User: A phenylalanine on a loop stands out at this site on a bacterial pyridine nucleotide-disulphide oxidoreductase dimerisation domain-containing protein. The binder is an antibody Fv.

Target: MLEAKGKRLGFLKSDERVVPRVTFVAPEVASVGMTADEAKKRFKKALVGRYHVASLGRAATDNGRFGLVKIVAHPTTRKVLGCHMLSEHAGEMVHEAALAIHLGATVDKVASLIHAYPTWSEAVVAAASACVLE

Starting design: VH: QVQLQESGPGLVKPSETLSLTCAVSGYSISLGFLWGWIRQPPGKGLEWIGSILGLERTYYNPSLKSRVTISVDTSKNQFSLKLSSVTAADTAVYYCAGGDFPPISFKNWGQGTLVTVSS VL: QSVLTQPPSVSAAPGQKVTISCSGSSSLMNGYGISWYQQLPGTAPKRLIYDNNKRASGIPDRFSGSKSGTSATLGITGLQTGDEADYYCGTLDKSYLFVFGGGTKLEIK

Advisor: That residue is F66. Target residues have no prefix, while H: and L: mark the antibody's heavy and light chains, each numbered sequentially. All structures and outcomes here are computed rather than measured, so real binding may differ. Each candidate is compared with the parent, the best design so far.

User: H:F101 in CDR-H3 lies against L68, H84, M85 and L86, and its backbone hydrogen-bonds to K70. Would H:F101H help or hurt?

Advisor: It is predicted to hurt badly, so the parent stays. No reliable pose emerges, but histidine is probably too polar for this largely hydrophobic strand surface.

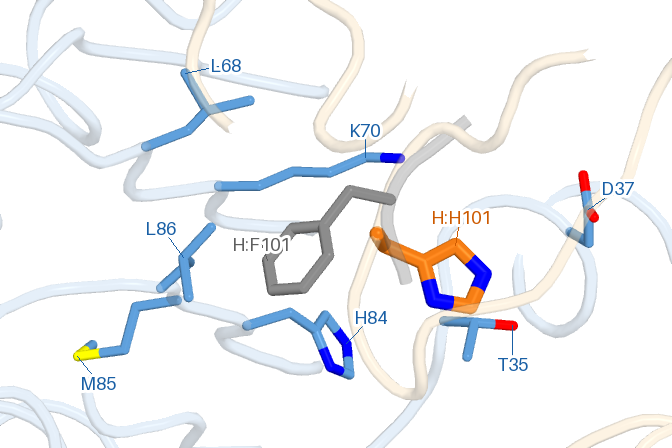
H:F101H near L68, H84, M85 and L86, with the old side chain gray, the new one orange and target residues blue. The close-ups each come from a single predicted structure, whose polar contacts are dashed; the description keeps to bonds found in a majority of the models.

User: L:Y32 in CDR-L1 touches V25, V29 and L86 and hydrogen-bonds to the P27 backbone. What affinity change is expected for L:Y32W?

Advisor: None to speak of is expected, and the swap is dropped. Tryptophan keeps the packing without the hydrogen bond, suggesting that bond matters little.

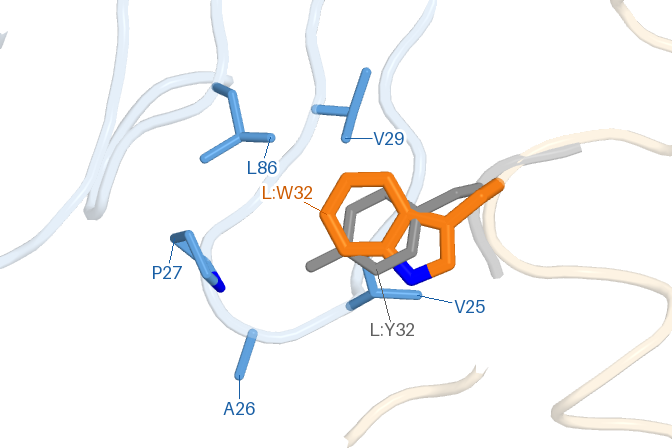
L:Y32W beside V25, P27, V29 and L86.

User: H:G54 in CDR-H2 only grazes H52. Is H:G54I favourable or unfavourable?

Advisor: Favourable in the prediction, and this candidate becomes the parent. Isoleucine reaches H52, F66, G67 and L68, probably filling space that glycine leaves empty. That apparently outweighs H:F33 losing F66 and L68, and H:F101 losing L68.

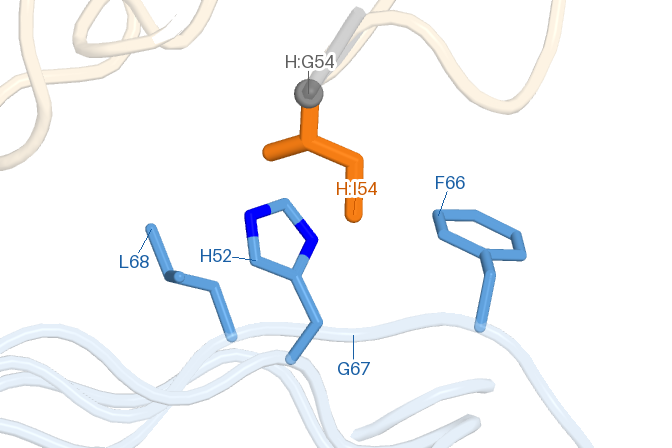
H:G54I with H52, F66, G67 and L68.

User: Nearby, H:E56 hydrogen-bonds to H52 and rests against F66. Would H:E56V help or hurt?

Advisor: It hurts modelled binding, so glutamate stays. Valine merely brushes A54, and a salt bridge between L:D51 and R21 also goes. A short, nonpolar side chain seems unable to replace glutamate's reach and hydrogen bond.

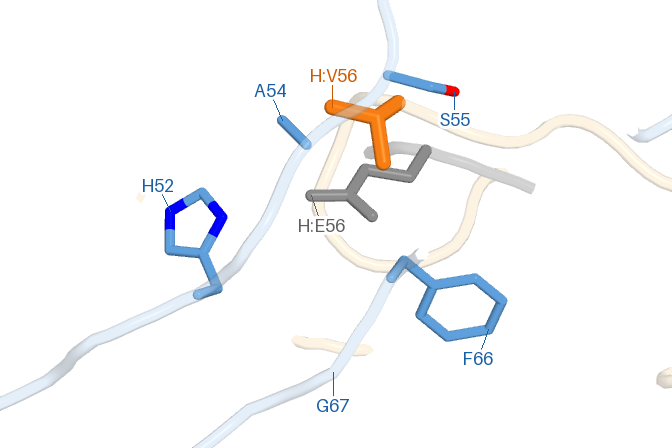
H:E56V near H52, A54 and F66.

User: L:Y96 in CDR-L3 contacts P27 and F66. How is affinity expected to change with L:Y96H?

Advisor: An increase is predicted, and the swap is carried forward. Histidine keeps F66 and adds a hydrogen bond to the A26 backbone. Its smaller ring likely places a polar group where this target loop can use it.

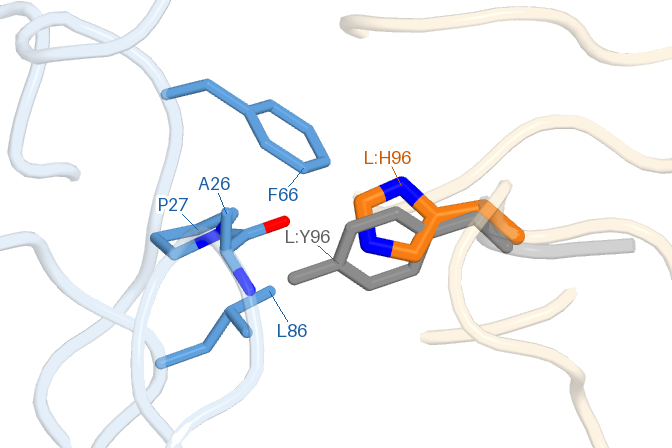
L:Y96H beside A26, P27 and F66.

User: H:L55 in CDR-H2 makes no lasting target contact. Is H:L55S favourable or unfavourable?

Advisor: Unfavourable, as computed, so leucine remains. Serine makes no lasting contact either, but its neighbours suffer: H:I54 loses L68, H:E56 its bond to H52, and H:R57 its packing against F66, although H:F101 gains L68 and L86. Leucine may help hold the loop in shape.

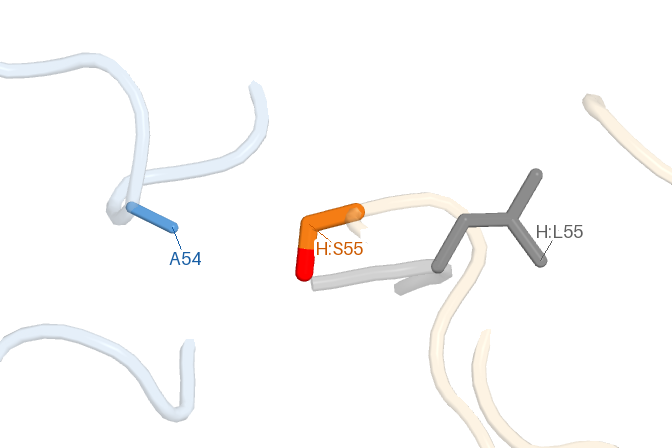
H:L55S near A54, with the old binder laid onto the new pose.

User: H:F33 in CDR-H1 now sits against L86. Would H:F33G help or hurt?

Advisor: The prediction is that it hurts greatly, and the parent stands. Glycine has no stable contact, and L:H96 loses its bond to A26. H:I54 and H:F101 pick up L86, and L:Y32 bonds to the P27 backbone, without compensating. Removing the ring plausibly leaves a cavity and loosens the surrounding loops.

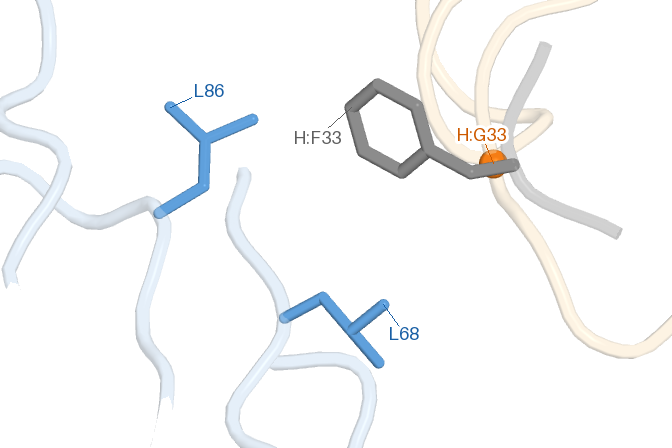
H:F33G with L68 and L86.

User: H:Y27, also in CDR-H1, just skims R50. What is the expected affinity change for H:Y27F?

Advisor: Essentially none is predicted, so tyrosine stays. Phenylalanine has no persistent target contact, and the hydroxyl seems dispensable at this edge.

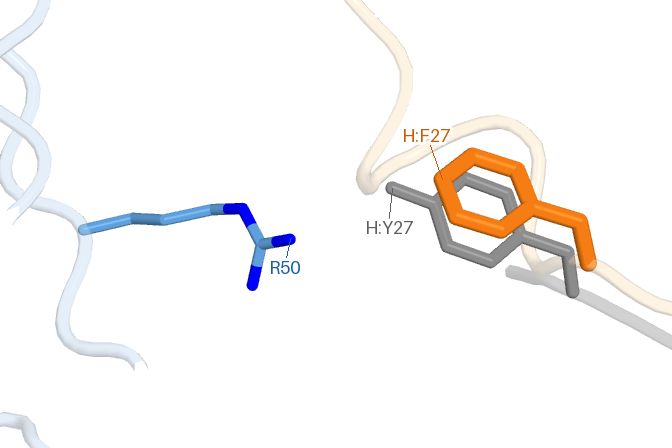
H:Y27F near R50.

User: H:L31 in the same loop leans on R50 and hydrogen-bonds to it through the backbone. Is H:L31I favourable or unfavourable?

Advisor: Neither; it looks neutral in the model and is not kept. Isoleucine preserves both interactions, as one might expect of a backbone bond and a similarly sized side chain.

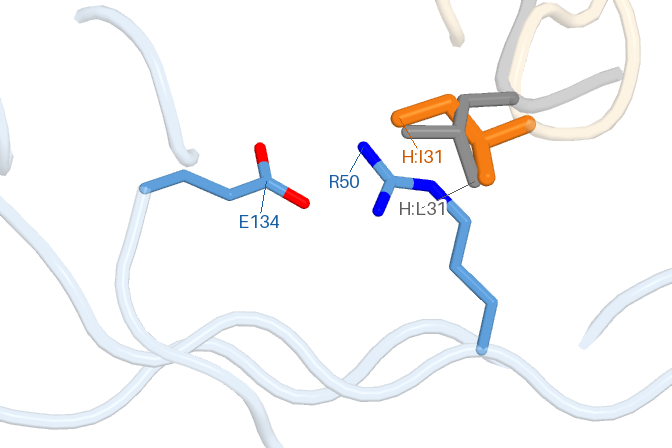
H:L31I beside R50 and E134.

User: H:P102 in CDR-H3 meets T35 and H84. Would H:P102F help or hurt?

Advisor: Neither, really, by prediction, so proline remains. Phenylalanine touches S31 and H84. Among other shifts, H:F101 trades V29 for L68 and L86, L:R47 gains a salt bridge to D37, and L:H96 loses its bond to A26. The gains and losses may cancel.

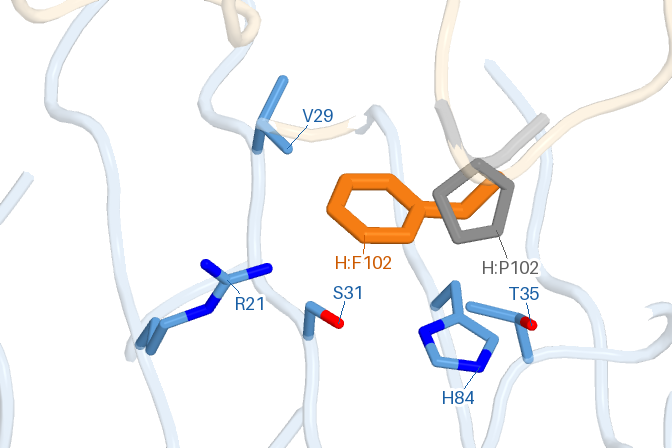
H:P102F with S31, T35 and H84.

User: In this parent, L:Y32 touches V25 and V29. What should L:Y32L do to affinity?

Advisor: Computed affinity hardly moves, and the parent is unchanged. Leucine contacts T23 and V29, apparently a fair exchange of packing.

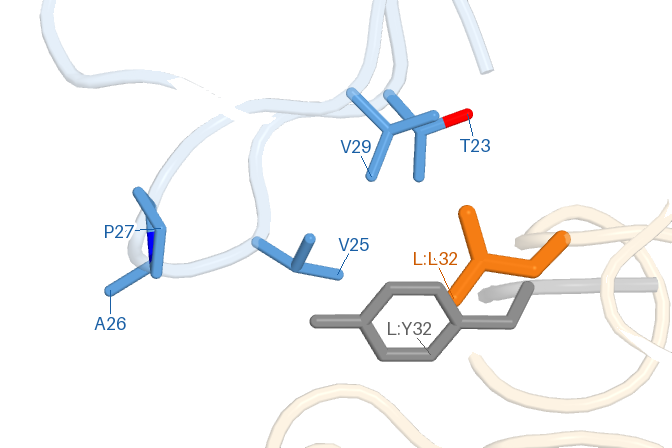
L:Y32L near T23, V25 and V29.

User: With that tyrosine still against V25 and V29, is L:Y32F favourable or unfavourable?

Advisor: It is predicted to be favourable, giving a new parent. Phenylalanine touches the same valines, so contacts alone don't explain the gain. Perhaps a plain ring suits this nonpolar patch without tyrosine's hydroxyl or tryptophan's bulk.

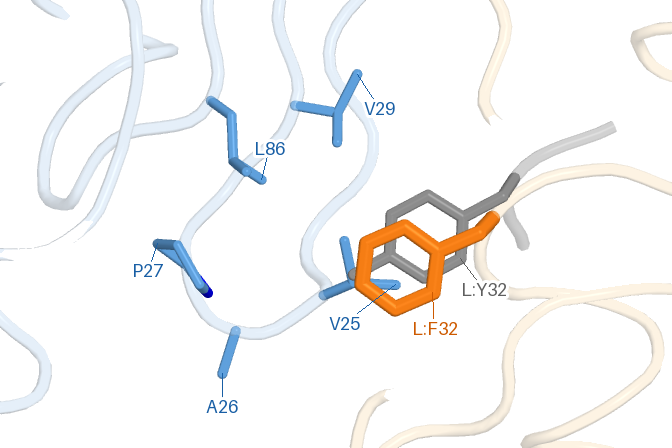
L:Y32F beside V25 and V29.

User: L:H96 bonds to the A26 backbone and touches F66. Would L:H96L help or hurt?

Advisor: It is expected to hurt, so histidine stays. Leucine only grazes A26, P27 and F66. Salt bridges appear from L:D51 to R21 and from L:K54 to E38, but seemingly cannot replace the ring's packing and hydrogen bond.

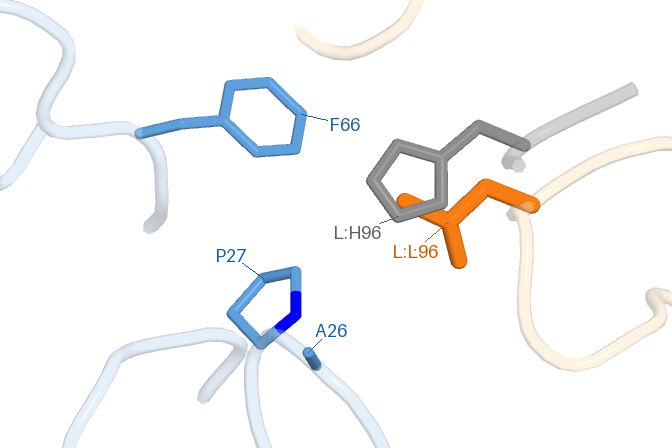
L:H96L with A26, P27 and F66.

User: L:F32 rests on V25 and V29. What affinity change is expected for L:F32V?

Advisor: A decrease is predicted, and phenylalanine is retained. Valine scarcely reaches T23 and V29, and L:H96 loses F66. Although hydrophobic, it is probably too short.

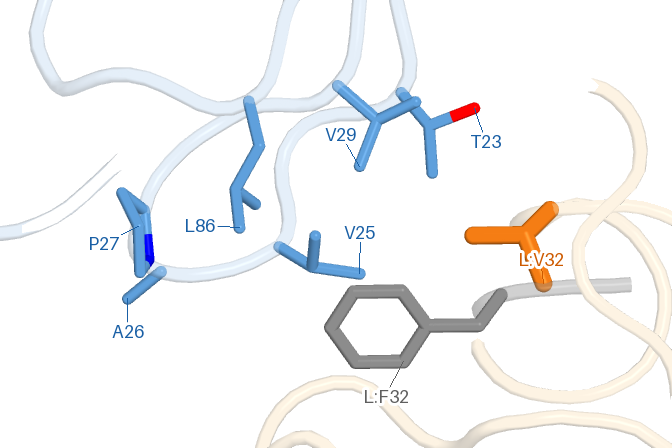
L:F32V near T23, V25 and V29.

User: H:E56 now lies against both H52 and F66, still hydrogen-bonding to H52. Is H:E56G favourable or unfavourable?

Advisor: Unfavourable in the model, so the parent stands. Glycine holds no contact, and H:L31 loses its backbone bond to R50. As with valine here, losing glutamate's hydrogen bond and packing is the likely cost.

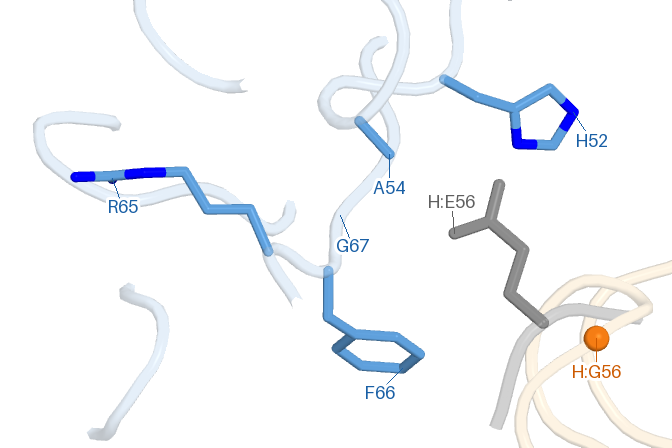
H:E56G beside H52 and F66.

User: Which design comes out best overall?

Advisor: The one carrying H:G54I/L:Y32F/L:Y96H. Its predicted binding is far better than the starting design's, and its interface is modelled with confidence.

Final design: VH: QVQLQESGPGLVKPSETLSLTCAVSGYSISLGFLWGWIRQPPGKGLEWIGSILILERTYYNPSLKSRVTISVDTSKNQFSLKLSSVTAADTAVYYCAGGDFPPISFKNWGQGTLVTVSS VL: QSVLTQPPSVSAAPGQKVTISCSGSSSLMNGFGISWYQQLPGTAPKRLIYDNNKRASGIPDRFSGSKSGTSATLGITGLQTGDEADYYCGTLDKSHLFVFGGGTKLEIK

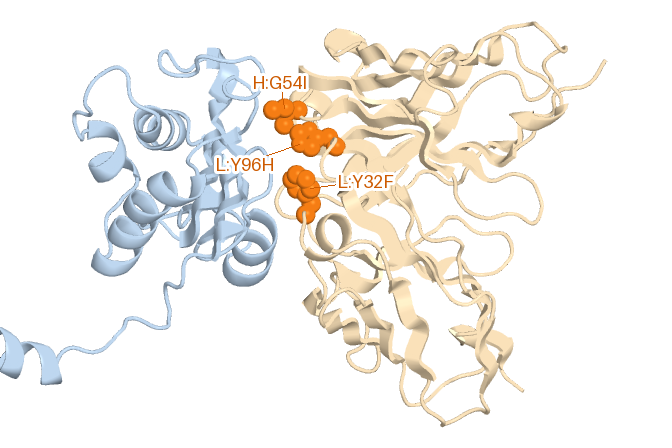
The whole final complex, with the target pale blue, the binder pale orange and the H:G54I/L:Y32F/L:Y96H side chains as orange spheres.

User: What does this target want from a binder?

Advisor: The predictions favour hydrophobic cover over the strands, with phenylalanine at H:101 against H84, M85 and L86, and at H:33 against L86. Around F66 they favour isoleucine filling the space at H:54, flanked by side chains that both pack and hydrogen-bond: glutamate at H:56 for H52, and histidine at L:96 for the A26 backbone. At L:32, phenylalanine suits V25 and V29 best among the residues tried. Modelled salt bridges from H:D100 to R50 and K70, and from H:K107 to D37, add to the interface, though no swap tests them.

Above all, the predictions argue against making H:101 polar or stripping the ring from H:33. They also disfavour short side chains at H:56 and L:32, leucine at L:96, and serine at H:55, where leucine seems to matter without steadily touching the target.